Biochemist: The surface this antibody Fv covers is a patch of helices, loops and strands on a putative pre-16S rRNA nuclease from Actinomycetota.

The target sequence is: MKIVALDFGSARTGVAVSDATGTIARPLEVVERASSPDGLARVRAIVHEQEAERVVVGLPLTLRGEQGSQALATEEFVRALQDALEVPVESYDERFTTTLAAGAPGTAPEDARAAAHLLDSYLTRMRAR

The starting Fv is: VH: EVKLLESGPGLVQPSQTLSLTCTVSGFSLTDHSVSWVRQPPGKGLEWIAAIRYKGSKYYNSALKSRLSINRDTSKSQVFLKMNSLQTEDTAIYFCTRIGGGRALKYWGPGTMVTVSS VL: DIQMTQSPPSLSASLGDKVTITCQASQDISDHLAWYQQKPGKAPRQLIRYADRLALGTPSRFSGSGSGRDFSFSISNVASEDIASYYCLQFYDRYTFGAGTKLEIK

Computed backbone of the complex, before any changes:
Amino acid sequence: MKIVALDFGSARTGVAVSDATGTIARPLEVVERASSPDGLARVRAIVHEQEAERVVVGLPLTLRGEQGSQALATEEFVRALQDALEVPVESYDERFTTTLAAGAPGTAPEDARAAAHLLDSYLTRMRAR
Amino acid sequence: EVKLLESGPGLVQPSQTLSLTCTVSGFSLTDHSVSWVRQPPGKGLEWIAAIRYKGSKYYNSALKSRLSINRDTSKSQVFLKMNSLQTEDTAIYFCTRIGGGRALKYWGPGTMVTVSS
Amino acid sequence: DIQMTQSPPSLSASLGDKVTITCQASQDISDHLAWYQQKPGKAPRQLIRYADRLALGTPSRFSGSGSGRDFSFSISNVASEDIASYYCLQFYDRYTFGAGTKLEIK
């Protein structure tokens, strides 16, 4: 299962993708203003080009599990993606792992590397189930 | 306007192969995914198979060994084949388009298939 | 495969009643559940998507709720046009319909 992960930020959103087996995460790119019409169109284009079967968006809850303003903005973004995409879109609680599996290192933008760490955590958790 | 229309043989005998066609209009098969769902008379809905806009194929696990889904994008047609028919395969067969939110939003009227000797 | 347990299999209601139908998934499916209405002799119609979001053209007396494994669908102020069968559909991994609920008006 090929999966795209998004580390949402209102100004900059990191994008990572898994391999076709859903085992290895790699950073892909950064989408600017992902919740804008142009940003949503770019995310949809990425999902189409990568042939992703699922999209995962990191949900930044507080340590006590409460939704702050960033978590609420992220949920609104998730709903917008759910309307725009033909693939399942889910949020993933970033607190589910205390150790991110290594993402692809190198010259990738920091935001895209953060999305790769998020995706690696998601893939590890899905395999353990 | 999105439209889907099923066509098939109506009556078939046990052990034969079912061939169904879904003809679509108002969208391109290269942009949207299509699914097949069946309903035995007086019973519930059962998802059968889907083909995605880039050609990836998905099947109901219980039926997978008997199923083949294909398409001809230039003719706007999706095909379903089911081998080794049994009387339990008697059902109305629908084709649907997968829409935004991954819901089965657009449905054809269905075609009745009766498997009887 | 993901199994869906829908209950009750049938309901009898008076006009103006509120009715509730439930679906339980065999695993966590997040909010990836839809609800369909099927009238006799017709193709199913989408009413609710992503557990609680009304599809375009769905009257506001229909509602859905739930996440994870447990989901509910309700019709408030049941009307005669609501005579139909109702199905949940999980779309987290492929597709699985619930067994359905037949609503009759007495």

Structural biologist: Every structure and binding outcome here comes from computation, not experiment. Numbering runs sequentially along each chain. At the start, the heavy chain covers target His48, the Glu51 to Glu53 loop and the loop around Glu86. The light chain reaches target Arg54, the Arg79 to Asp83 helix and Pro88 to Glu90.

Biochemist: Will the target be bound less tightly after heavy Arg102Gly?

Structural biologist: No, more tightly, by prediction, so this becomes the baseline. The CDR-H3 arginine lies against target Glu86, Val87 and Pro88, which glycine only grazes. Losing bulk may let the light chain settle differently: light Tyr50 gains a hydrogen bond to the target Val89 backbone, though some other bonds go.

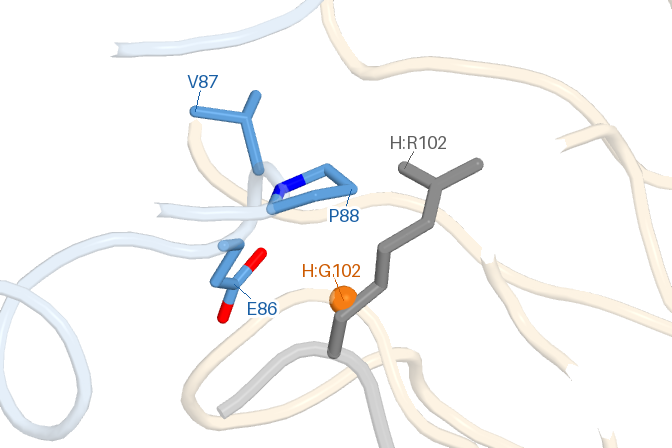
Heavy Arg102Gly beside target Glu86, Val87 and Pro88, with the old side chain gray, the new orange and target residues blue. Only one of the repeated predictions is pictured each time, with dashes for its possible hydrogen bonds; only those that persist from model to model count as bonds in the text.

Biochemist: Judge the heavy Arg52Asn design: does binding drop?

Structural biologist: Yes, predicted binding drops sharply, and the baseline stays. This CDR-H2 arginine hydrogen-bonds to the target Ala52 backbone, between acidic Glu51 and Glu53. The mutant cannot be placed reliably, perhaps because asparagine lacks both the reach and the charge.

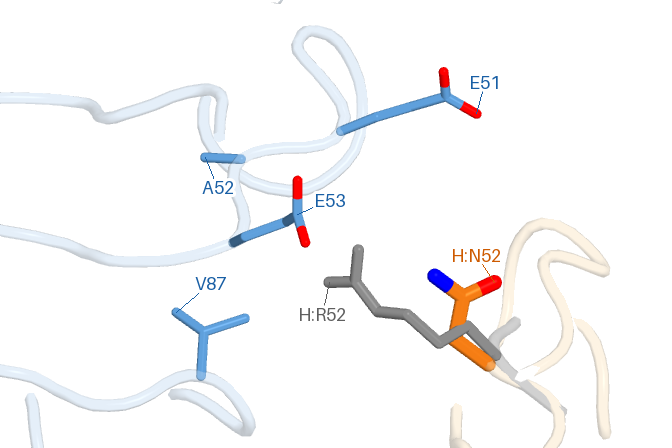
Heavy Arg52Asn, laid onto the earlier pose, near target Glu51, Ala52 and Glu53.

Biochemist: Can you tell me whether light Arg53Glu with light Tyr92Phe damages the interface?

Structural biologist: Yes, modelled binding suffers badly, with no dependable pose, so both are dropped. Light Arg53 forms a salt bridge with target Asp83, which glutamate would likely repel. Light Tyr92 hydrogen-bonds to target Arg54 and Arg129, and phenylalanine lacks its hydroxyl. Either mutation could be responsible.

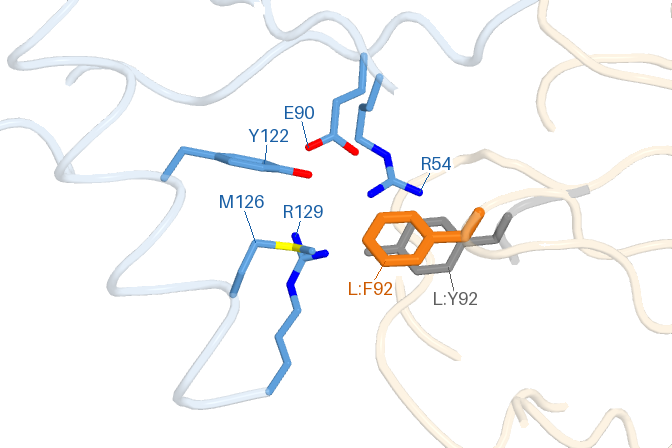
Light Tyr92Phe with target Arg54, Glu90 and Arg129.

Biochemist: Heavy Tyr53Gln would impair recognition of the target. True?

Structural biologist: Not true; recognition is predicted to improve, and this is the new baseline. Both side chains rest against target His48, but the slimmer glutamine may let CDR-H2 fit better. Heavy Ser56 gains a hydrogen bond to target Glu51, and heavy Lys54 reaches target Glu49.

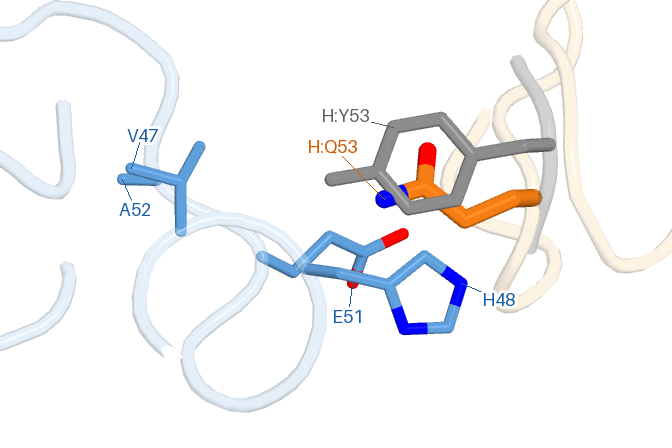
Heavy Tyr53Gln near target Val47, His48 and Glu51.

Biochemist: What's the verdict on heavy Lys54Leu with heavy Gly101Asn?

Structural biologist: Unfavourable, with weaker computed binding, so neither is kept. Leucine retains lysine's contacts with target Glu51 but loses target His48 and Glu49. In CDR-H3, asparagine gives up glycine's backbone hydrogen bonds to target Gln82 and Leu85. This design cannot separate the two effects.

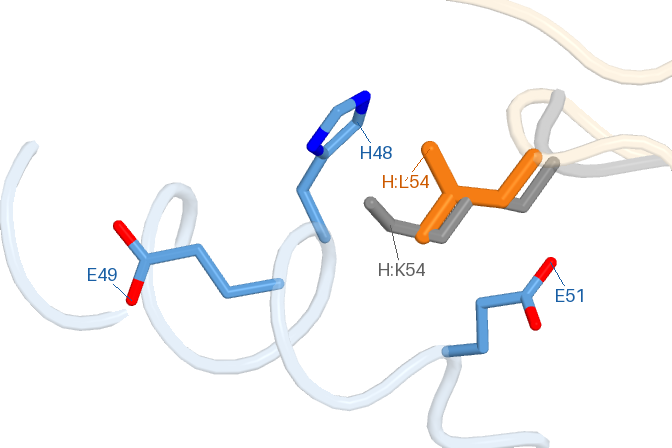
Heavy Lys54Leu beside target His48, Glu49 and Glu51.

Biochemist: Does heavy Gly102Arg with light His32Lys strengthen binding?

Structural biologist: No, predicted binding is much weaker, and the baseline stands. The complex has no trustworthy arrangement. Arginine restores bulk whose removal helped earlier, while lysine replaces a CDR-L1 ring that sits against target Pro88 and Glu90 and hydrogen-bonds to the Val89 backbone. Both may contribute.

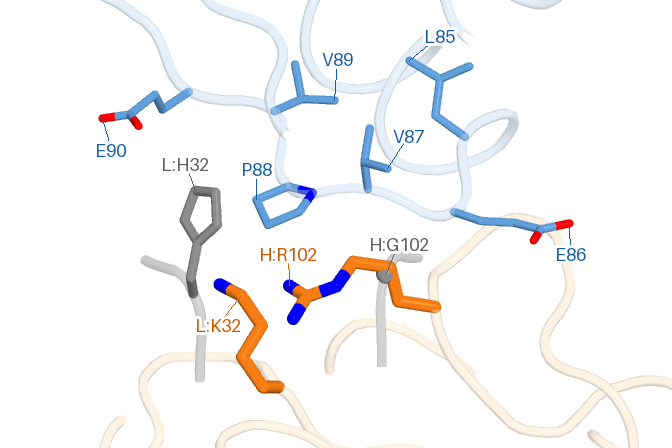
Heavy Gly102Arg and light His32Lys along target Leu85 to Glu90.

Biochemist: Will the target be held less tightly after heavy Lys54Tyr?

Structural biologist: No, about equally tightly in the model, so lysine stays. Tyrosine hydrogen-bonds to target His48 and still touches Glu51, but heavy Thr30 loses its bond to His48 and heavy Arg52 its bond to the Glu51 backbone. Gains and losses seem to cancel, suggesting the positive charge is dispensable.

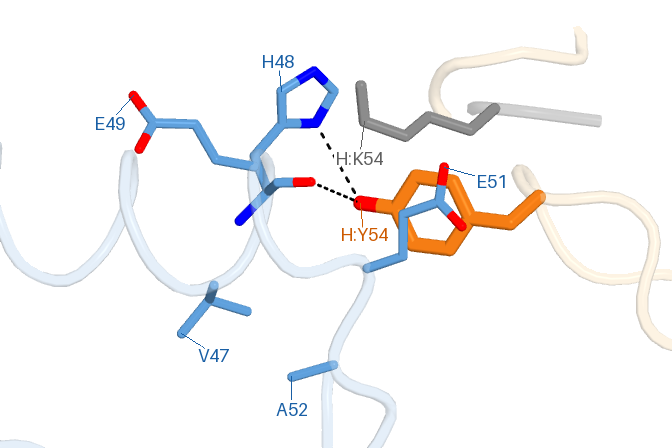
Heavy Lys54Tyr near target His48, Glu49 and Glu51.

Biochemist: How about heavy Arg52Tyr: does binding drop?

Structural biologist: Yes, it is expected to drop, and we keep arginine. Tyrosine still leans on target Glu53 but loses the hydrogen bonds to the backbone of Glu51 and Ala52, and nearby heavy residues lose contact with target His48. As with asparagine, a neutral residue seems a poor substitute on this acidic loop.

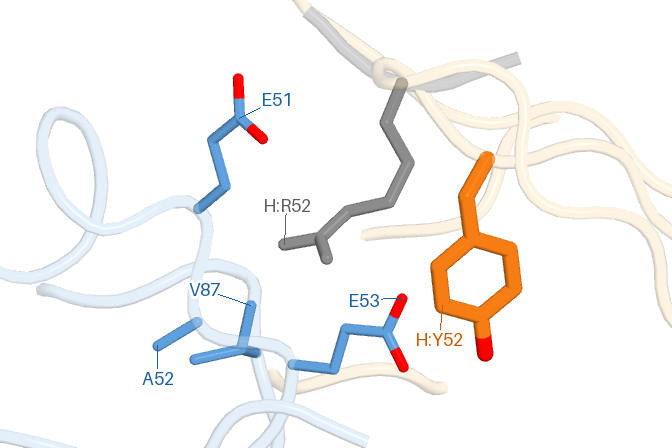
Heavy Arg52Tyr beside target Glu51, Ala52 and Glu53.

Biochemist: Can you say whether heavy Lys54Glu damages the interface?

Structural biologist: Yes, predicted binding suffers severely, leaving the baseline unchanged. Lysine lies against target His48, Glu49 and Glu51; with glutamate, no convincing pose emerges. Since neutral tyrosine is tolerated, repulsion from those target glutamates is the likely cause.

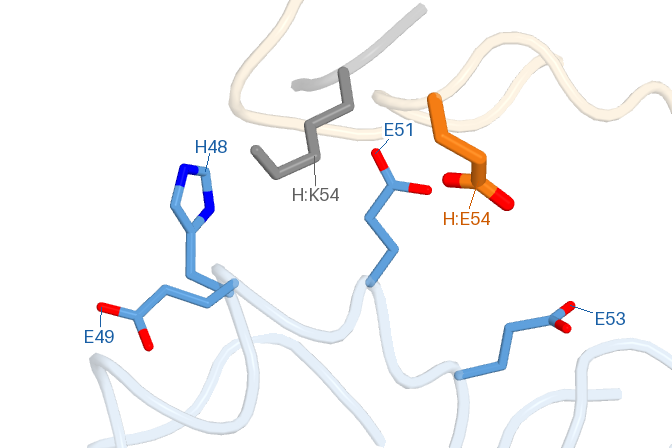
Heavy Lys54Glu with target His48, Glu49, Glu51 and Glu53.

Biochemist: Heavy Gly99His with light Tyr50Thr would impair recognition. True?

Structural biologist: True, modelled recognition is impaired, and the pair is discarded. Heavy position 99 makes little contact either way. The shorter threonine loses light Tyr50's packing against target Gln82 and its bond to the Val89 backbone. Heavy Ser33 gains bonds to target Glu86, but heavy Arg97 loses its salt bridge there. Neither mutation can be blamed alone.

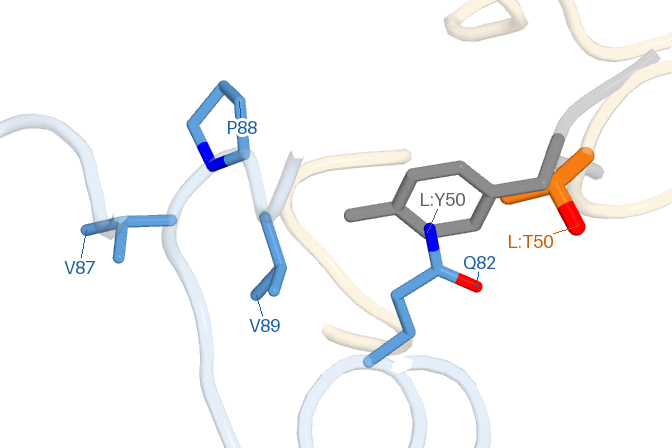
Light Tyr50Thr near target Gln82, Pro88 and Val89.

Biochemist: What's the verdict on heavy Lys54Gly with heavy Gly100Pro?

Structural biologist: Favourable: predicted binding improves, and both enter the baseline. The contacts don't explain it. Glycine sheds most of lysine's interactions, and proline, like the glycine it replaces, only skims target Gln82, Asp83, Leu85 and Glu86. Proline might stiffen CDR-H3 usefully, but neither mutation is tested alone.

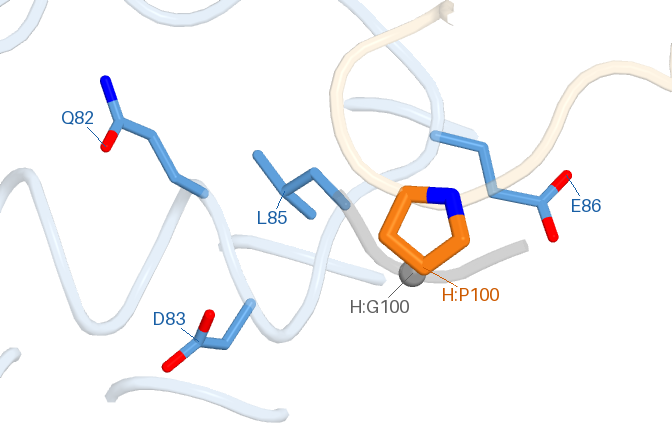
Heavy Gly100Pro facing target Gln82, Asp83, Leu85 and Glu86.

Biochemist: Does heavy Gly101Asn by itself strengthen binding?

Structural biologist: No, computed binding gets far weaker, so glycine remains. Its backbone hydrogen bond to target Leu85 disappears, as does heavy Arg52's bond to target Ala52. Such a close approach of backbones probably requires glycine's small size or flexibility, which may also account for the earlier loss alongside heavy Lys54Leu.

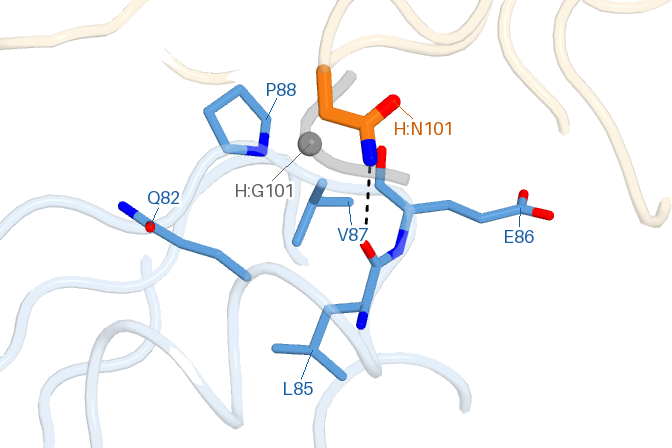
Heavy Gly101Asn near target Gln82, Leu85 and Glu86.

Biochemist: Will the target be bound less tightly after heavy Asp31Ser with light Arg53Tyr?

Structural biologist: Yes, far less tightly by prediction, and neither is adopted. The mutant has no reliable placement. Heavy Asp31 in CDR-H1 hydrogen-bonds to target His48, while light Arg53 bonds to target Gln82 and pairs with Asp83. Both designs that remove this arginine fare badly, which hints that its charge matters, but each carries another mutation.

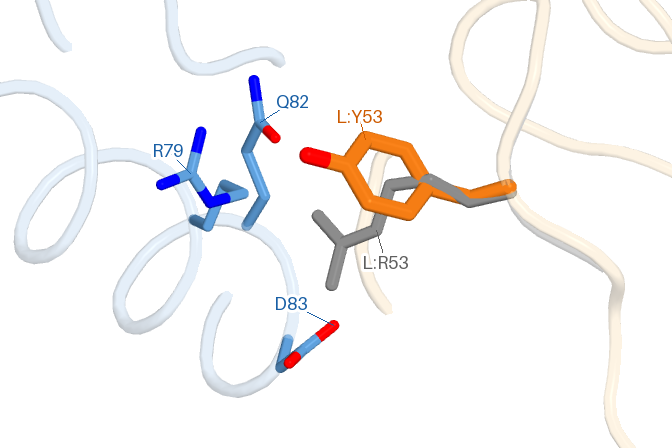
Light Arg53Tyr, laid onto the earlier pose, beside target Arg79, Gln82 and Asp83.

Biochemist: Judge heavy Gly102Ser with light Ser30Asn: does binding drop?

Structural biologist: No, predicted binding climbs, and both join the baseline. Heavy Ser102 adds a hydrogen bond to the target Glu86 backbone, which glycine only brushes, without arginine's bulk. Light position 30 stays at the fringe of target Glu90. The new bond is a plausible explanation, though its effect isn't isolated.

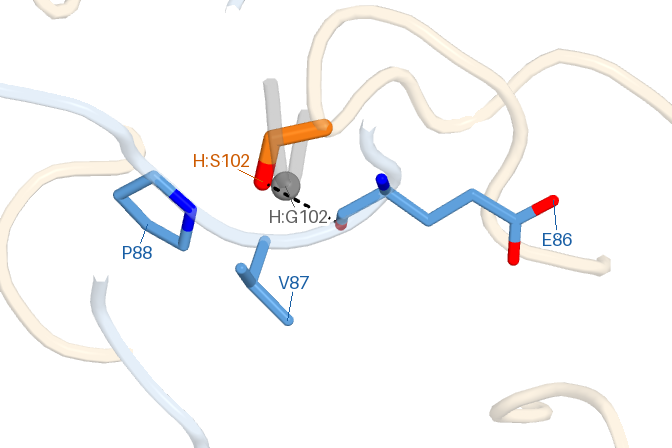
Heavy Gly102Ser with target Glu86, Val87 and Pro88.

Biochemist: Can you tell me whether light Phe91Tyr damages the interface?

Structural biologist: Yes, binding is expected to suffer, so phenylalanine stays. Either CDR-L3 ring makes only glancing contact with target Pro88, but heavy Ser102 loses its bond to target Glu86. The added hydroxyl may disturb neighbouring CDR-H3.

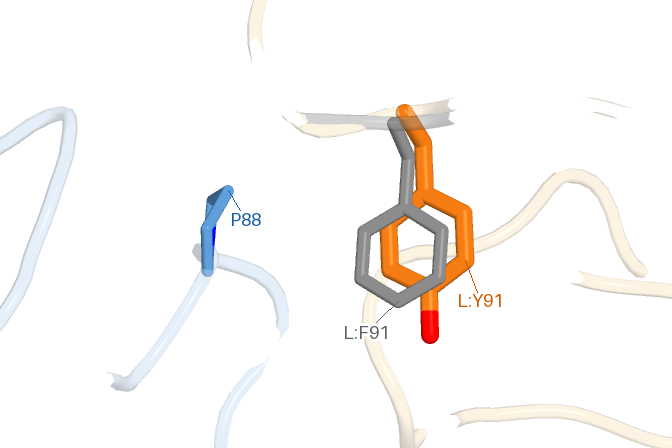
Light Phe91Tyr beside target Pro88.

Biochemist: Which design is best overall?

Structural biologist: The one carrying heavy Tyr53Gln, Lys54Gly, Gly100Pro and Arg102Ser, plus light Ser30Asn. It is predicted to bind far better than the start, with a confidently modelled interface.

Its sequence is: VH: EVKLLESGPGLVQPSQTLSLTCTVSGFSLTDHSVSWVRQPPGKGLEWIAAIRQGGSKYYNSALKSRLSINRDTSKSQVFLKMNSLQTEDTAIYFCTRIGPGSALKYWGPGTMVTVSS VL: DIQMTQSPPSLSASLGDKVTITCQASQDINDHLAWYQQKPGKAPRQLIRYADRLALGTPSRFSGSGSGRDFSFSISNVASEDIASYYCLQFYDRYTFGAGTKLEIK

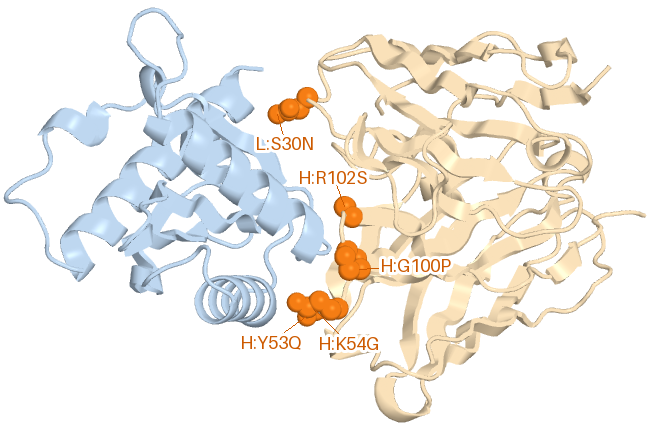
The final complex, with the target pale blue, the binder pale orange and side chains that differ from the start as orange spheres.

Biochemist: So what does this target want from a binder?

Structural biologist: The predictions favour arginines facing its acidic patches: heavy Arg52 at the target's Glu51 to Glu53 loop, heavy Arg97 at target Glu86, and light Arg49 and Arg53 at target Asp83. Of these, only heavy Arg52 is tested alone.

They also favour small CDR-H3 residues that bond to the target's exposed backbone: heavy Gly101 at Gln82 and Leu85, and heavy Ser102 at Glu86. Polar heavy Thr30, Asp31 and Gln53 engage target His48, and heavy His32 bonds to target Glu86. Rings supply packing, with heavy Tyr58 on target Glu53, light Tyr50 on target Gln82, light His32 on target Pro88 and light Tyr92 on target Arg54.

Heavy position 54 tolerates variety, but the predictions argue against a negative charge there. They also discourage replacing heavy Arg52 or Gly101, putting bulk at heavy position 102, and adding a hydroxyl to light Phe91.